The target is a YecR-like lipoprotein from Enterobacterales. Its binding site consists of largely hydrophobic strands and loops, with a helical stretch near the N-terminus alongside.

Target sequence: MKTLFIALSLILLTGCAINRQAQVSDASATTGVVRLSYDQAMLQNAYTDDYIAQGTATRACQQLGYASALPFGQPVSTCSVYAGSLCMNTKITLSWQCQGIAISQAAPHYY

The starting design is a three-helix minibinder of 83 residues: SEFERHLRRFERTLRRLQRTLREMRRRGAPSEAIRELEEIVRLAEMYSRALREEQRAGRVSPEILEYLRELLEMLEEIYEAAQ

Modelled complex:
Amino acid sequence: MKTLFIALSLILLTGCAINRQAQVSDASATTGVVRLSYDQAMLQNAYTDDYIAQGTATRACQQLGYASALPFGQPVSTCSVYAGSLCMNTKITLSWQCQGIAISQAAPHYY
Amino acid sequence: SEFERHLRRFERTLRRLQRTLREMRRRGAPSEAIRELEEIVRLAEMYSRALREEQRAGRVSPEILEYLRELLEMLEEIYEAAQ
Repeated sequence: MKTLFIALSLILLTGCAINRQAQVSDASATTGVVRLSYDQAMLQNAYTDDYIAQGTATRACQQLGYASALPFGQPVSTCSVYAGSLCMNTKITLSWQCQGIAISQAAPHYY
Repeated sequence: SEFERHLRRFERTLRRLQRTLREMRRRGAPSEAIRELEEIVRLAEMYSRALREEQRAGRVSPEILEYLRELLEMLEEIYEAAQ
């Protein structure tokens, strides 16, 4: 009984998400677009914390001289590593449009 | 090589999972649990063959090794939970 229950719980656990931290993978001051990416290896069900990702995107936009970040589009999945024809890792990419002008835009890095 | 050591360990764990699956069928485990483990075993078999081919072709990169380690860890966790 315990083994059967544990096996059923494992199947639920493999369906449970693994929290991945989305990291800046692209940032353009010219277009005002910031992209964050995180990995989903095979046999994993990965997700990212939207609140933390939003904060990361906002900070990236502010470093480019903008005030805030507005998410746009749908997540994009691309295979980043193959073994033959099989995908070993999927990279999930999220996009934000930077908006506004940061109040302290006088760039400290010039001085 | 480190890749061969990890792949051999992955293959051993896969064989243990195959035995577990046969035991679950014999004992009449819930059909949903059996179907889910069958899919995991099927995928693991496909990756084992593909990784062996990459090794024979000399195409093992540091990235493939990194993801083999992650895949091995996941398979071992599945095996432990199935006990």

All complexes here are computer models, and every outcome is predicted from them rather than measured. At the start, binder helix 2 faces target M42, L43 and the region from A83 to M88, while helix 3 reaches target R20, L43, Q44, V81, M88 and N89. Mutations are always in the binder, and each variant is compared with its parent, the best design up to that point.

## Variant 1

What do M46R, Y67D and L71V do together?

The modelled interface deteriorates. In the parent, M46 on helix 2 lies against target L86, while on helix 3 Y67 covers target V81, M88 and N89 and L71 meets target L43. The variant has no reliable bound position, perhaps because two new charges face hydrophobic surface.

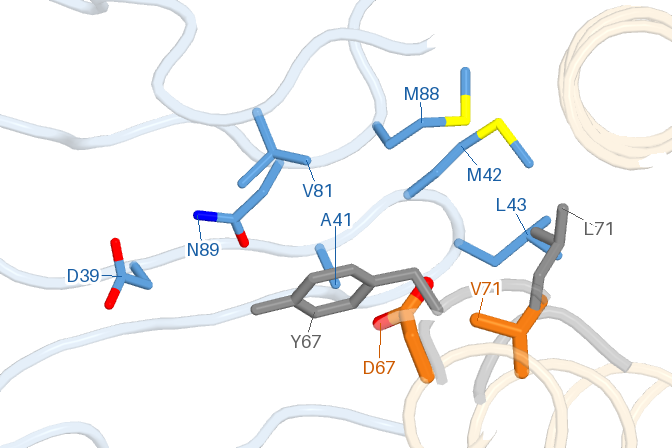
Y67D and L71V, with old side chains in gray, new ones in orange and target residues, including L43, V81 and M88, in blue. Each close-up shows one of several predicted models, with close polar atoms joined by dashes; the description keeps to bonds found in a majority of the models.

## Variant 2

How do A33Q and Y47V in helix 2 fare?

They bring a predicted loss, and the binder cannot be placed with confidence. Binder A33 has no consistent contact to lose, whereas Y47 touches target M42, L86 and M88 and hydrogen-bonds to the C87 backbone. Valine may be too short for that patch.

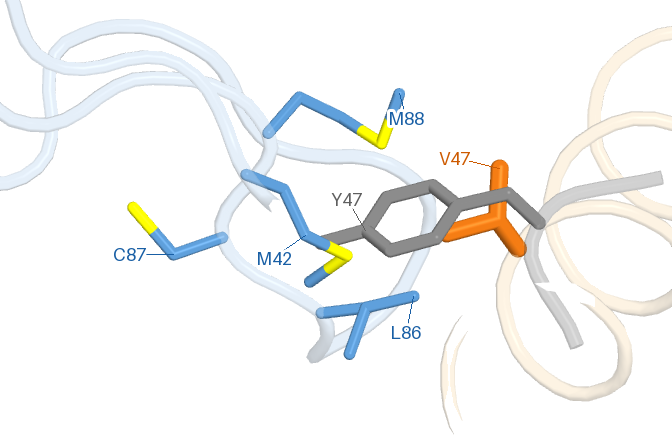
Y47V beside target M42, L86, C87 and M88.

## Variant 3

What follows from A29I, A50L and L75A?

The variant underperforms badly in silico, with no dependable pose. Of the three original residues, only A50 on helix 2 sits firmly against the target, at A83 and L86. Leucine could crowd that spot, but its effect cannot be separated from the others.

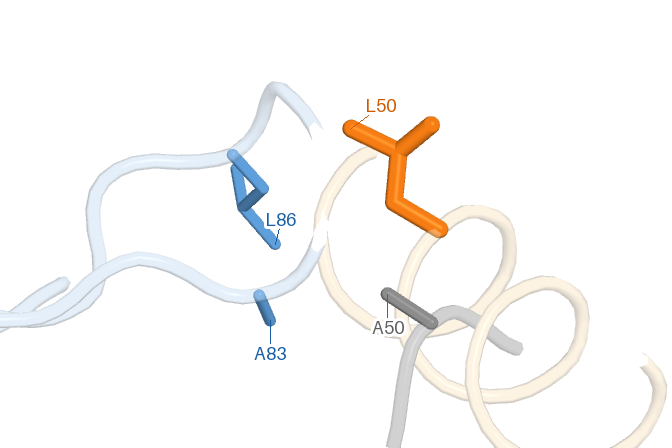
A50L next to target A83 and L86.

## Variant 4

What happens when helix 3 takes I64V, L71N and M74T?

The modelled interface improves, and this variant becomes the parent. Where L71 only presses against target L43, N71 contacts A41, M42 and L43 and hydrogen-bonds to the L43 backbone. An amide suits a loop with exposed backbone groups, which plausibly contributes, although the three mutations are not tested apart.

Binder position 74 trades target I18 and Q44 for L43, and position 64 stays marginal. Binder F10 and L75 also settle against target L43, while the binder's own L43 leaves it.

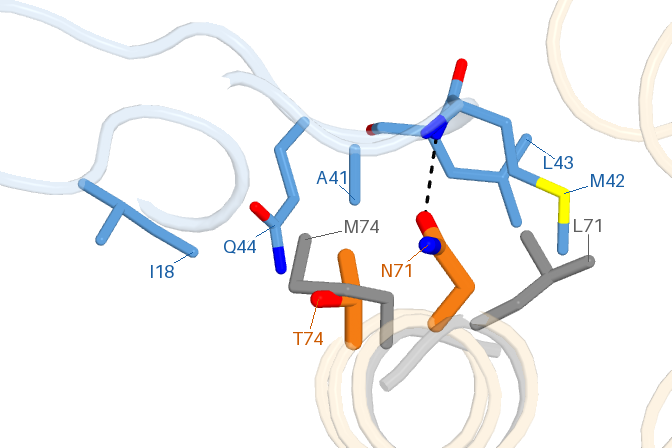
L71N and M74T with target I18, A41, M42, L43 and Q44.

## Variant 5

How does the design respond to E63V and T74Q?

This helix 3 pair is expected to reduce affinity. V63 keeps the contact with target V81, Q74 reaches target Q44 as well as L43, and binder N71 adds a hydrogen bond to the target M42 backbone. These contacts do not explain the loss.

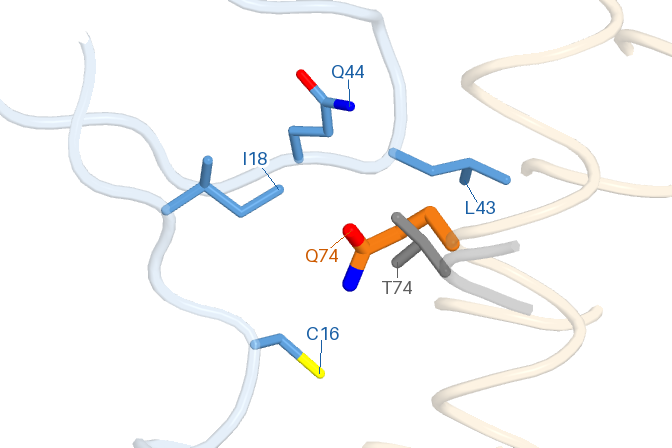
T74Q near target C16, I18, L43 and Q44.

## Variant 6

What comes of enlarging two alanines, with A50L and A82V?

The result is a predicted loss. Binder position 50 moves from target A83 to L86, and position 82, at the end of helix 3, from target L8 to L12. Binder L51, E54 and V64 pick up contacts, so more touching need not mean a better fit.

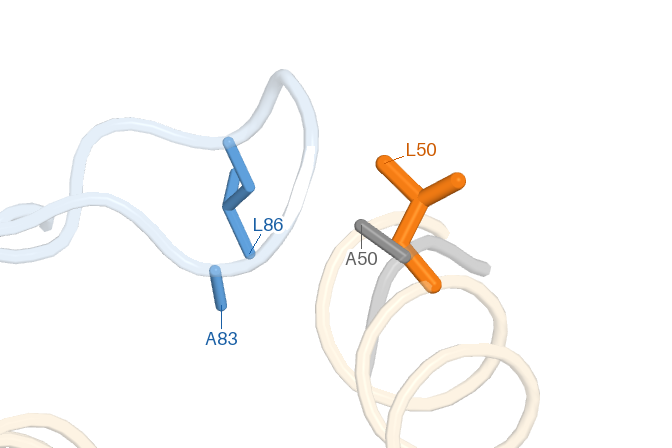
A50L alongside target A83 and L86.

## Variant 7

What does Y47L do alone?

It underperforms in silico. Leucine keeps target M88 and finds L43, but gives up tyrosine's contacts with M42, L86 and C87, including the backbone hydrogen bond. The binder shifts, separating its L51 from target M88 and its Y67 from target N89, and breaking the salt bridge from its E70 to target R20. In this parent, the ring appears to help hold the pose.

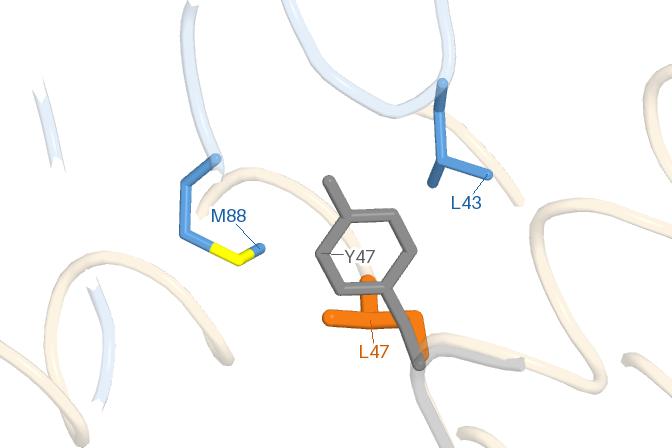
Y47L with target L43 and M88, the old binder laid onto the new pose.

## Variant 8

What is the effect of Y67Q and E70I in helix 3?

They give a predicted gain, and both are carried forward. Q67 still lies against target V81, M88 and N89, though without tyrosine's hydrogen bond to N89. I70 gives up the salt bridge to target R20 and only grazes A41 and Q44. The contacts offer no clear reason for the gain, but those two polar links seem dispensable.

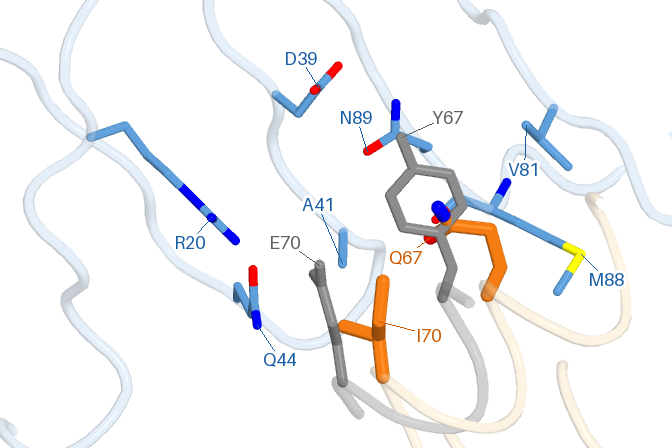
Y67Q and E70I among target R20, A41, Q44, V81, M88 and N89.

## Variant 9

Where do E32H, V64M and Q83M lead?

The variant is about level in silico, so the parent stays. H32 on helix 2 makes a new hydrogen bond to target S9, and the longer M64 reaches target A83 in addition to M88. The binder's last residue loses a faint contact with target L8. Any benefits appear small or offset.

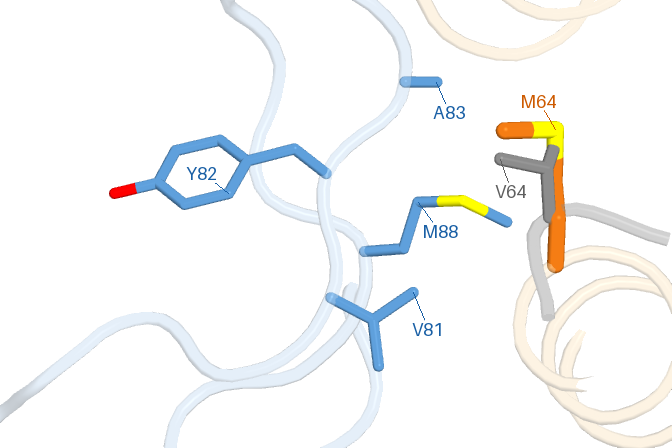
V64M facing target V81, Y82, A83 and M88.

## Variant 10

How do M46R, N71L and Q83L compare with the parent?

The modelled interface deteriorates sharply, leaving no trustworthy pose. Binder M46 and Q83 only brush the target in the parent, but N71 hydrogen-bonds to the target L43 backbone, which a leucine side chain cannot do. Since the starting design docks with L71, the charge of R46 near target L86 may also matter.

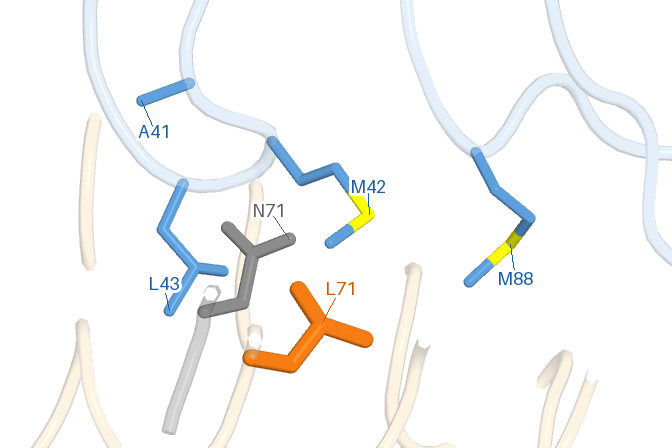
N71L beside target A41, M42, L43 and M88.

## Variant 11

What does Y47L do in a parent carrying Q67 and I70?

It outperforms that parent by a wide margin in silico and is kept. L47 holds the same target residues as tyrosine: M42, L86 and M88. Around it, binder L43 gains target M42, binder M46 closes on target L86, and N71 adds a hydrogen bond to the target M42 backbone. Binder A29 lets go of target F5.

The smaller side chain may let its neighbours seat more closely. The same mutation is a predicted loss in variant 7, whose parent differs only at 67 and 70, so what suits helix 2 depends on helix 3.

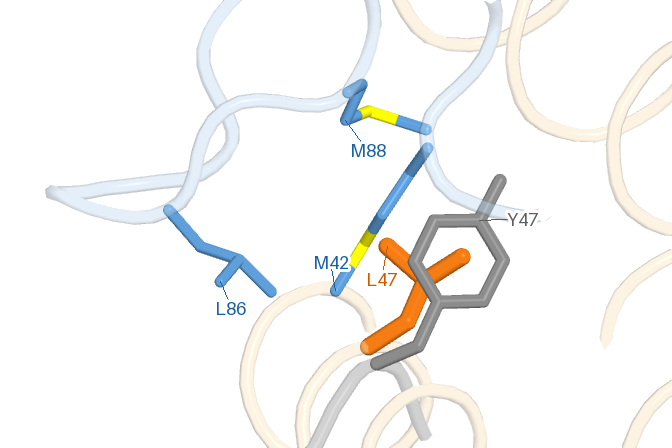
Y47L against target M42, L86 and M88.

## Variant 12

What about V64E and Q67M on helix 3?

Predicted affinity is roughly unchanged, and neither is adopted. E64 touches target M88 as valine does, and M67 adds target A41 to glutamine's partners V81, M88 and N89. Binder L51 also gains target A83. Changed together, these positions seem to tolerate quite different chemistry.

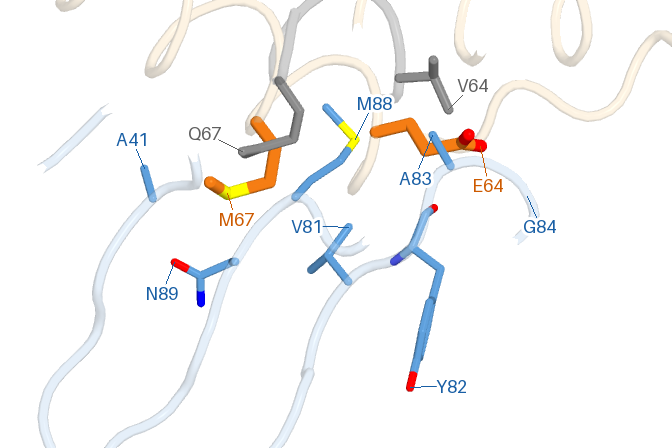
Q67M and V64E near target A41, V81, A83, M88 and N89.

## Variant 13

What results from L47K, T74K and I78L?

They cause a large predicted loss, and no convincing complex emerges. In the parent, T74 meets target L43 and hydrogen-bonds to Q44, and I78 rests on target C16. A likely problem is K47, which would bury a charge among target M42, L86 and M88, though it is not tested alone.

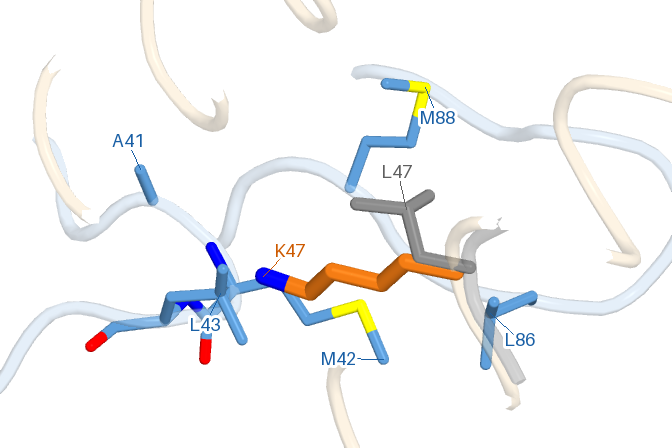
L47K with target M42, L86 and M88, the variant laid onto the parent's pose.

## Variant 14

How does the single mutation N71S fare?

It is expected to reduce affinity greatly, and the binder's placement becomes uncertain. N71 hydrogen-bonds to the backbone of target M42 and L43 while resting against L43. Serine is also polar, but its short hydroxyl side chain probably cannot match the amide's reach and geometry.

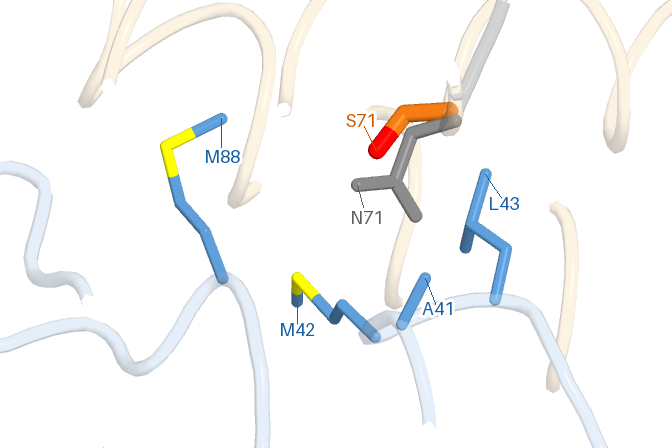
N71S with target A41, M42, L43 and M88, the variant overlaid on the parent's pose.

## Variant 15

What do L47I, I70M and A81V change?

The modelled interface deteriorates markedly. I47 touches target M42 and L43 but loses L86 and M88. Binder V64 also leaves target M88, and N71 loses its bond to the target M42 backbone. M70 remains peripheral, while binder V81 sits more firmly on target L12. Isoleucine branches nearer the backbone than leucine and may fit poorly, although the other mutations could contribute.

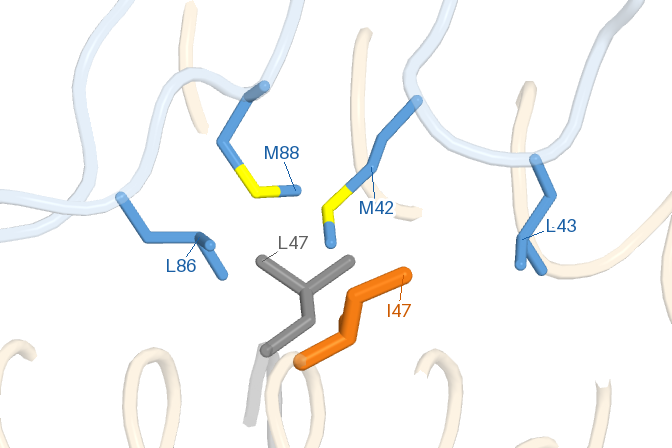
L47I among target M42, L43, L86 and M88.

## Variant 16

What happens with M24G in helix 1?

The modelled interface holds about steady, and the parent is retained. M24 only skims target S9, and glycine makes no lasting contact, so this side chain seems to add little to the interface.

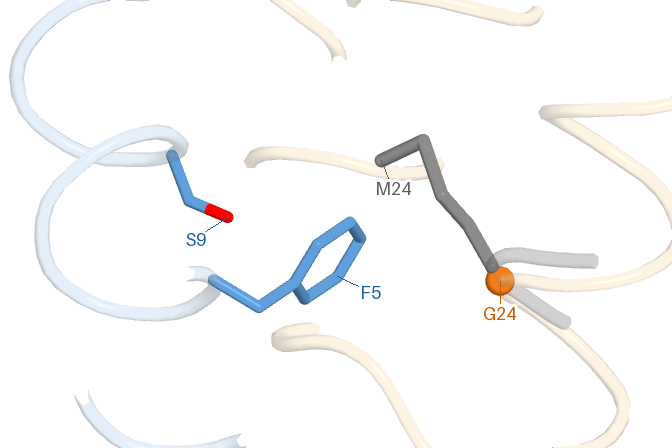
M24G near target F5 and S9.

## Variant 17

How does E36D in helix 2 compare?

It roughly ties with the parent in silico and is not kept. The shorter acid exchanges contact with target L13 for a light touch on L12, and binder L43 gains target L43. This edge of the site appears forgiving.

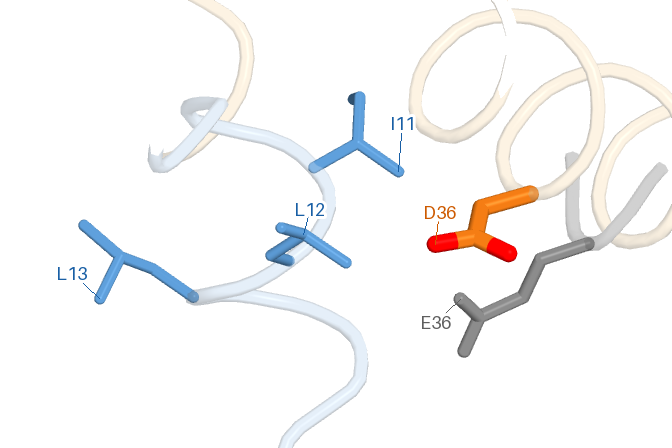
E36D beside target I11, L12 and L13.

## Variant 18

What do L47Y and N71V do together?

They produce a large predicted loss, with no credible bound arrangement. Tyrosine undoes the leucine's fit against target M42, L86 and M88, and valine cannot make N71's hydrogen bonds to the target backbone. Variant 8 docks and differs from this sequence only by having N71, which points to N71V as the reason the pose is lost.

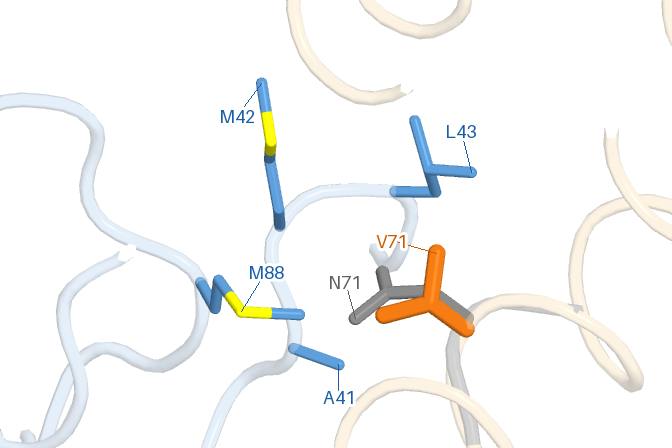
N71V with target A41, M42, L43 and M88, the variant superimposed on the parent's pose.

## What does this target want from a binder?

The best design is variant 11, which carries Y47L, I64V, Y67Q, E70I, L71N and M74T. It far outperforms the start in silico, and its interface is predicted with confidence.

Final sequence: SEFERHLRRFERTLRRLQRTLREMRRRGAPSEAIRELEEIVRLAEMLSRALREEQRAGRVSPEVLEQLRINLETLEEIYEAAQ

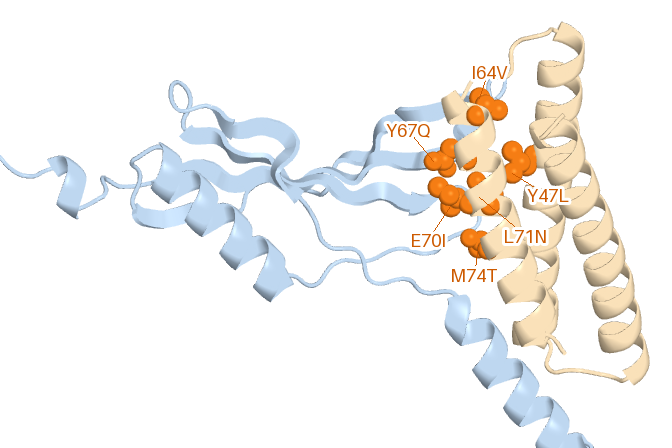
The whole final complex, with the target in pale blue, the binder in pale orange and side chains that differ from the start as orange spheres.

The predictions favor an interface built on binder positions 47 and 71. At 71 they favor asparagine, whose amide bonds to the backbone of target M42 and L43. At 47 they favor leucine against target M42, L86 and M88, provided Q67 and I70 are present; with Y67 and E70, tyrosine does better.

Around these two, hydrophobic binder residues cover the target's exposed nonpolar side chains: F10 and L75 on target L43, M46 and the small A50 on target L86, and L51 and V64 on target M88. Binder E54 and T74 add hydrogen bonds to the target G84 backbone and Q44, respectively.

The models argue against replacing N71, even with polar serine. Less directly, because the mutations come in groups, they disfavor lysine, valine or isoleucine at 47, arginine at 46 and leucine at 50. Changes facing the target's N-terminal helix bring no predicted gain, and an extra contact or salt bridge is no assurance of higher predicted affinity.